# Side-chain swaps in a minibinder against a DUF2007 protein

The target is a DUF2007 domain-containing protein from Bacteroidota.

Target sequence: MEKDWMKAYGFKDMYLAEIAKQVLADRNIPSIILNKQDSSYQTFGEIEIYVHRDNLIRAKALLKEIEH

Starting binder sequence: NKELRRLIEEALETFEEEGDPKKAFQMLVSTADKARAVRAKGSEKEKAFYTELIIKILKAMFHIVKGREDDAIRAFEEAIKHLQ

Backbone model:
């Protein structure tokens, strides 16, 4: 991950992360999903969405809006 | 657009009255794709309008997956209101 890309949100479900990525894409915010749920211990971690730091505030606001 | 509104109303009925969240979700996926096709051909003002609609549809899908029935219903209604 490039150092200018920051975590905007985390999810327990891959489907939620994919929906969130579509929300960001429809508002022209590129994002990357990193699945940290399992590489060594199957149930730990979450599925994280990363955006460029220039978009971080907009992305967080948009994803917070979707949760409500 | 009367067709998009009808499709969202049908998905809400499937979700709420038929109690079939998976079918309702799939109906919303199809409806969002139709809205994106309409958006692609629109003016800048129409693109903004359909972008807002698509996000409301995605919000409904989000809450269906989370199992938050009241939040999902509210999101359905917001999308329908947007088309009135």

Every structure, and every gain, loss or lack of change in binding, is computed rather than measured.

## D71K

Problem: Binder D71, in helix 4, only grazes target H68. Is D71K tolerated without loss of predicted affinity?

Solution: Yes, and predicted affinity even improves. K71 rests against target H68 and hydrogen-bonds to the backbone of E67 and H68. A positive charge probably suits this acidic end of the target. This candidate becomes the reference, the best design so far, on which swaps are made and judged.

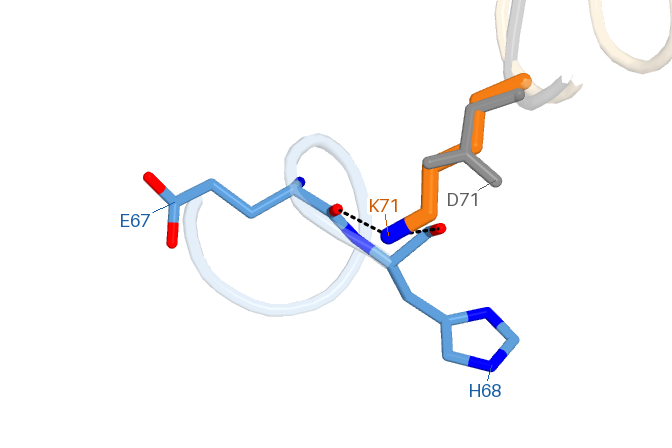
D71K beside target E67 and H68, with the old side chain gray, the new one orange and target residues blue. These views use one predicted model apiece and draw its polar contacts as dashes; the text goes by what most predictions agree on, which may be fewer bonds.

## D33G and L58W

Problem: Binder D33, in helix 2, has no lasting target contact; L58, in helix 3, touches target I19, Q22 and V23. Is this pair of swaps neutral for predicted binding?

Solution: No, it is predicted to be beneficial, and both swaps enter the reference. W58 keeps leucine's contacts and adds a hydrogen bond to target D26. That offers a plausible explanation, though neither swap is tested alone.

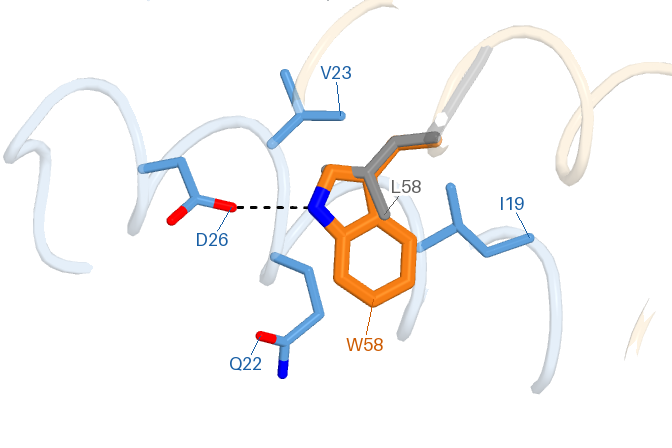
L58W with target I19, Q22, V23 and D26.

## I55Y and F62Y

Problem: In binder helix 3, I55 touches target V23 and R27, while F62 nestles among target F11, L16, I19, I66 and E67. Do two tyrosines weaken or strengthen modelled binding?

Solution: They weaken it greatly in the model, so the reference stands. Y55 leaves target R27 for E65 and hydrogen-bonds to the backbone of L62 and I66. Y62 adds a hydrogen bond to target E67. Crowding or buried hydroxyls may outweigh these bonds, but the blame cannot be divided.

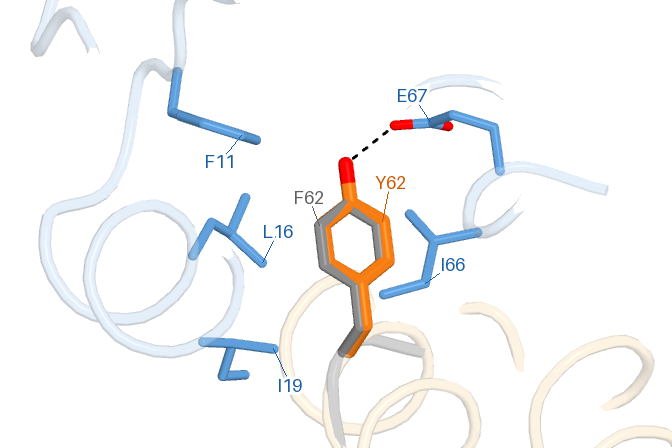
F62Y among target F11, L16, I19, I66 and E67.

## R36A

Problem: Binder R36, in helix 2, hydrogen-bonds to target Q22 and forms a salt bridge with D26. Is R36A expected to make the binder less effective?

Solution: Yes, predicted binding is far poorer, and the swap is dropped. The candidate cannot be placed reliably on the target, suggesting that arginine's polar contacts help anchor it.

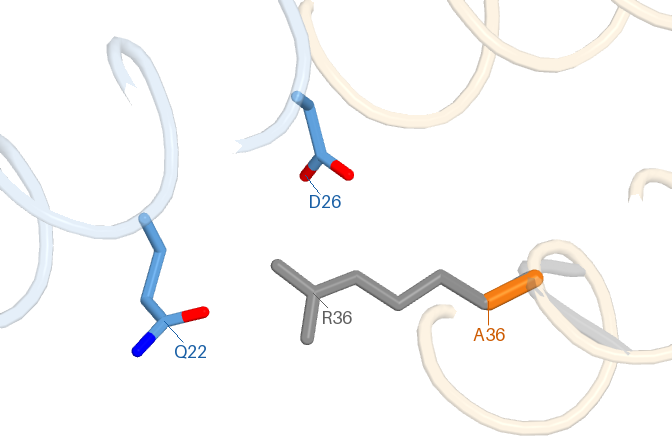
R36A laid onto the earlier pose, near target Q22 and D26.

## R39H and K66Y

Problem: Binder R39, in helix 2, forms a salt bridge with target D26; K66, in helix 3, leans on target L16. Is this candidate predicted to bind more tightly than the reference?

Solution: No, much less tightly in the model, so neither swap stays. H39 hydrogen-bonds to target D26, and Y66 to the backbone of target K12. The binder shifts, and its R36 also loses the bridge to D26. Losing both bridges may explain the drop, though the swaps' effects are not separated.

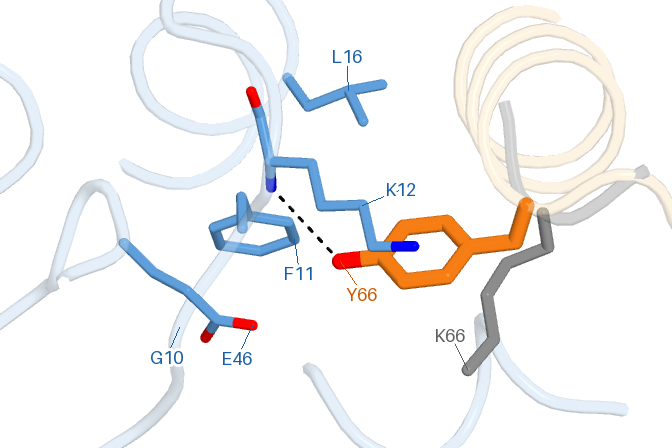
K66Y near target F11, K12 and L16, with the old binder laid onto the new pose.

## I55M

Problem: Binder I55 lies against target V23 and R27. Is the I55M candidate a stronger binder in the model?

Solution: No, it is predicted to bind about as well, and isoleucine stays. M55 keeps both contacts and also reaches target D26. A flexible, nonpolar chain apparently fits without adding much.

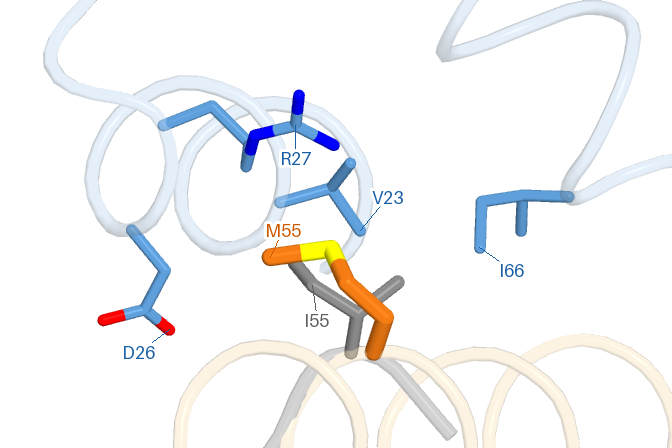
I55M with target V23, D26, R27 and I66.

## W58H

Problem: Binder W58 covers target I19, Q22 and V23 and hydrogen-bonds to D26. Is W58H tolerated without loss of computed affinity?

Solution: No, computed affinity falls sharply, and tryptophan stays. H58 touches target I19 and V23 but loses Q22 and the bond to D26. Its smaller, more polar ring probably cannot span this patch.

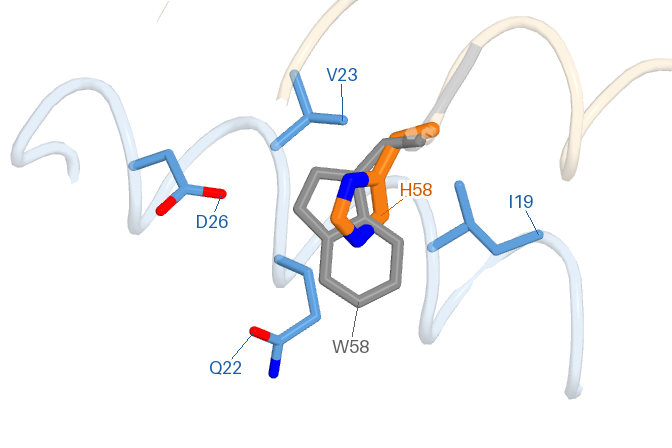
W58H with target I19, Q22, V23 and D26.

## V65M

Problem: Binder V65, in helix 3, sits against target Y15 and L16. Is V65M neutral for predicted binding?

Solution: No, it is predicted to be highly detrimental and is discarded. M65 touches the same residues, so the contacts do not explain the loss. The site may need a compact side chain.

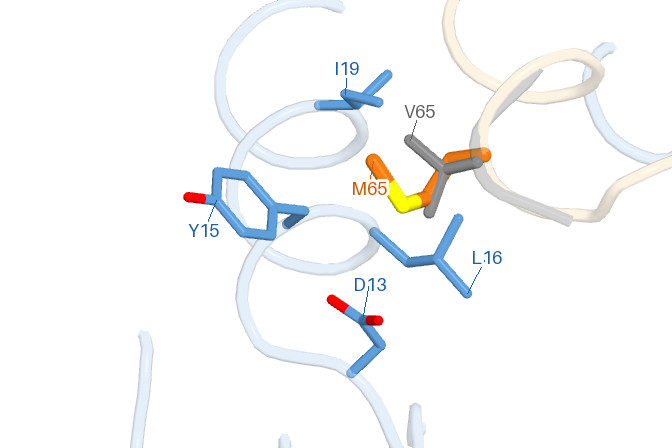
V65M near target D13, Y15, L16 and I19.

## E44P

Problem: Binder E44, in helix 3, makes no persistent target contact. Does E44P weaken or strengthen modelled binding?

Solution: Neither; modelled binding holds steady, and the reference is unchanged. P44 also stays clear of the target. Proline often disrupts helices, but may be tolerated here because it lies near the helix's start.

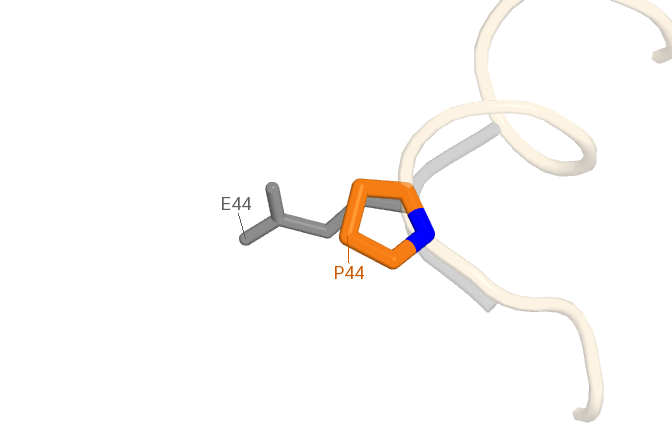
E44P, with no target residue close enough to draw.

## A48E

Problem: Binder A48, in helix 3, has no regular partner on the target. Is A48E expected to make the binder less effective?

Solution: No, it is predicted to bind more effectively, and E48 joins the reference. It forms a salt bridge with target R27, which apparently outweighs binder I55 losing touch with target V23.

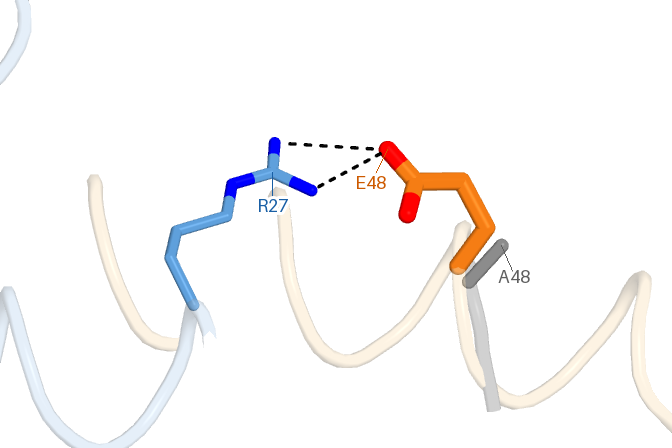
A48E beside target R27.

## W58Y

Problem: Binder W58 contacts target I19, Q22 and V23 and donates a hydrogen bond to D26. Is the W58Y candidate predicted to bind more tightly than the reference?

Solution: No, far less tightly in the model, so W58 remains. Tyrosine preserves the packing partners but misses target D26. Leucine and histidine also lack that bond, suggesting that tryptophan's combination of broad surface and well-placed NH matters.

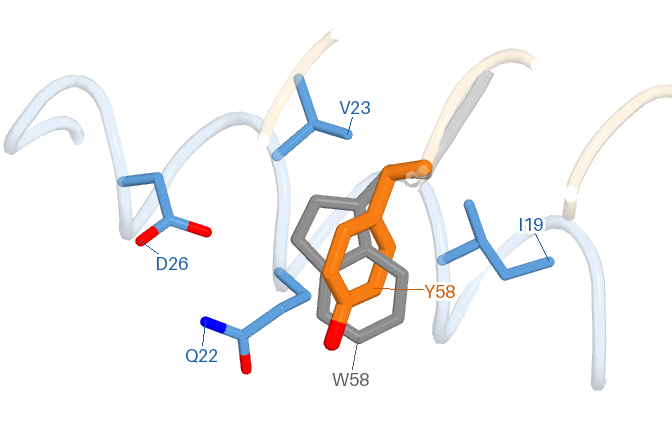
W58Y with target I19, Q22, V23 and D26.

## F62W

Problem: Binder F62 sits among target F11, L16, I19, I66 and E67. Is the F62W candidate a stronger binder in the model?

Solution: No, predicted binding is about equal, and F62 stays. W62 additionally reaches target Y9 and A20 and hydrogen-bonds to E67. Phenylalanine may already fill this largely hydrophobic pocket well enough.

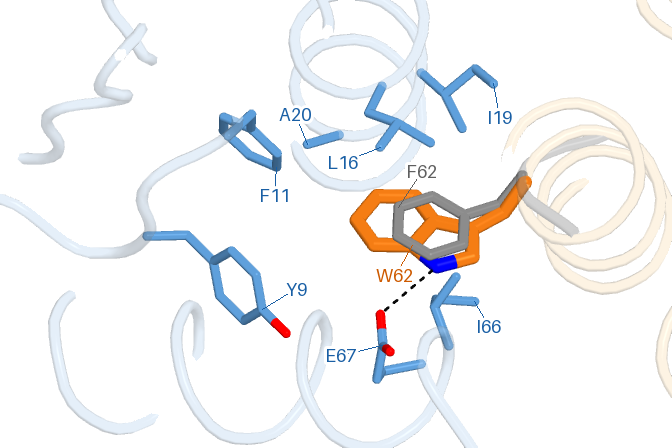
F62W among target Y9, F11, L16, I19, A20, I66 and E67.

## E48M

Problem: Binder E48 forms a salt bridge with target R27. Is E48M tolerated without loss of predicted affinity?

Solution: No, predicted affinity falls, and glutamate is kept. Like the original alanine, M48 finds no lasting contact, which points to charge, rather than length alone, as glutamate's advantage.

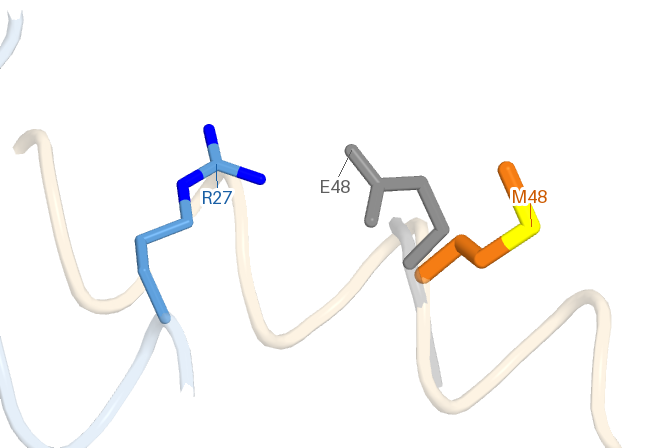
E48M beside target R27.

## F25Y

Problem: Binder F25, in helix 2, rests on target I19. Is F25Y neutral for computed binding?

Solution: Yes, it is computed to be about neutral, and F25 stays. Y25 keeps target I19 and adds Y15. The ring common to both side chains probably does the useful work.

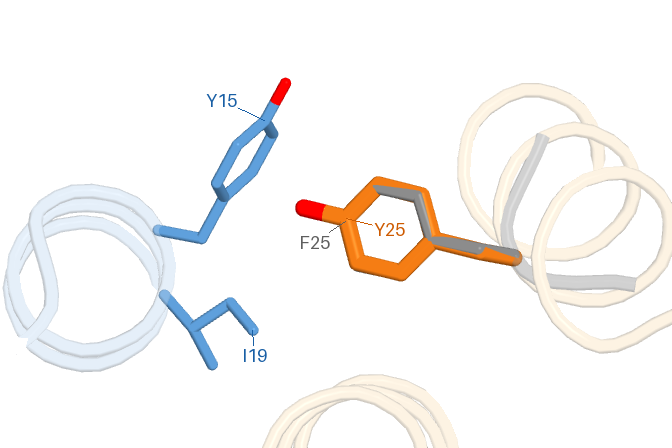
F25Y with target Y15 and I19.

## M61Y

Problem: Binder M61, in helix 3, just brushes target I19. Does M61Y weaken or strengthen predicted binding?

Solution: It weakens predicted binding and is set aside. Y61 settles onto target I19, while binder F25 and W58 lose that contact and binder V65 loses target Y15. The new ring seems to displace useful neighbours.

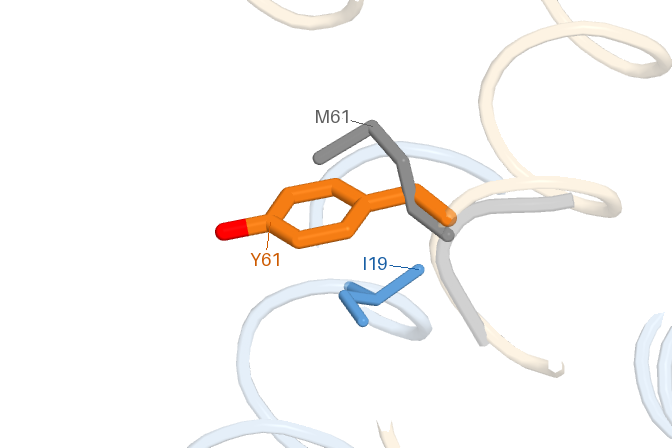
M61Y beside target I19.

## T51D

Problem: Binder T51, in helix 3, lies against target R27. Is T51D expected to make the binder less effective?

Solution: Yes, predicted binding is much poorer, so T51 stays. No reliable binding arrangement emerges, leaving the new contacts unknown. Repulsion from nearby target D26 may override any attraction to R27.

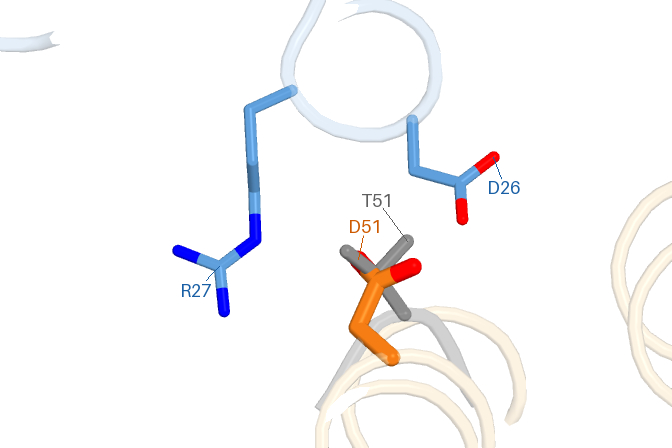
T51D near target D26 and R27.

## I55F

Problem: In the reference, binder I55 touches target R27. Is the I55F candidate predicted to bind more tightly?

Solution: No, less tightly in the model, and isoleucine is retained. F55 leaves target R27 for V23, E65 and I66, and binder E48 loses its salt bridge. Tyrosine also left R27, whereas methionine did not, so aromatic rings may fit poorly here.

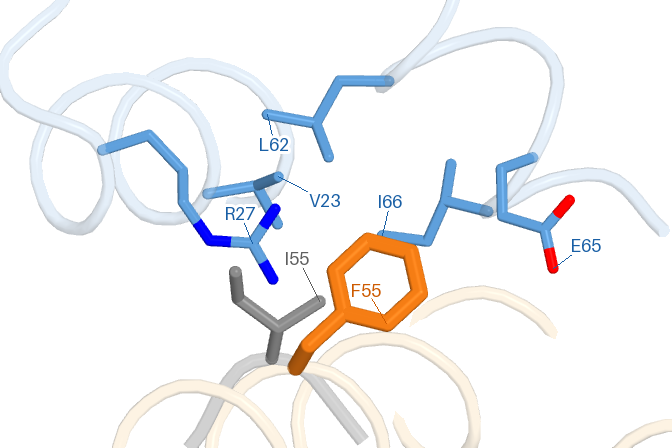
I55F with target V23, R27, L62, E65 and I66.

## The design with D33G, A48E, L58W and D71K

The best design carries these four swaps. It has a confidently modelled interface and is predicted to bind far better than the starting binder.

Final sequence: NKELRRLIEEALETFEEEGDPKKAFQMLVSTAGKARAVRAKGSEKEKEFYTELIIKIWKAMFHIVKGREDKAIRAFEEAIKHLQ

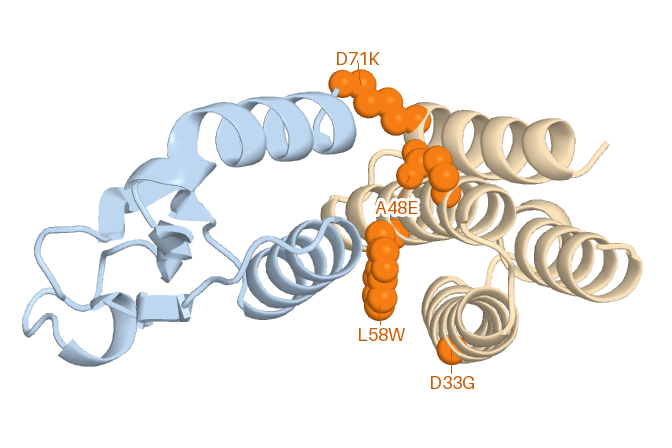
The final complex, with the target pale blue, the binder pale orange and changed side chains as orange spheres.

## What this target wants from a binder

The predictions favor a hydrophobic core on binder helix 3. Tryptophan at 58 covers target I19, Q22 and V23 while bonding to D26. Phenylalanine or tryptophan at 62 fills the pocket around target F11, L16 and I66. Compact valine suits 65, isoleucine or methionine suits 55, and helix 2 can offer phenylalanine or tyrosine at 25.

Around that core, they favor complementary charges: binder R36 and R39 against target D26, binder E48 against target R27, and binder K59 and K66 against target E65 and E67, respectively. Lysine is also preferred to aspartate at binder position 71, although its contacts do not persist in the final model.

The predictions argue against removing the arginines, replacing W58 with a smaller ring, placing aspartate at 51, lengthening 65 to methionine, or putting aromatic rings at 55 or 61. Extra contacts alone do not ensure better predicted binding, especially when they displace existing ones.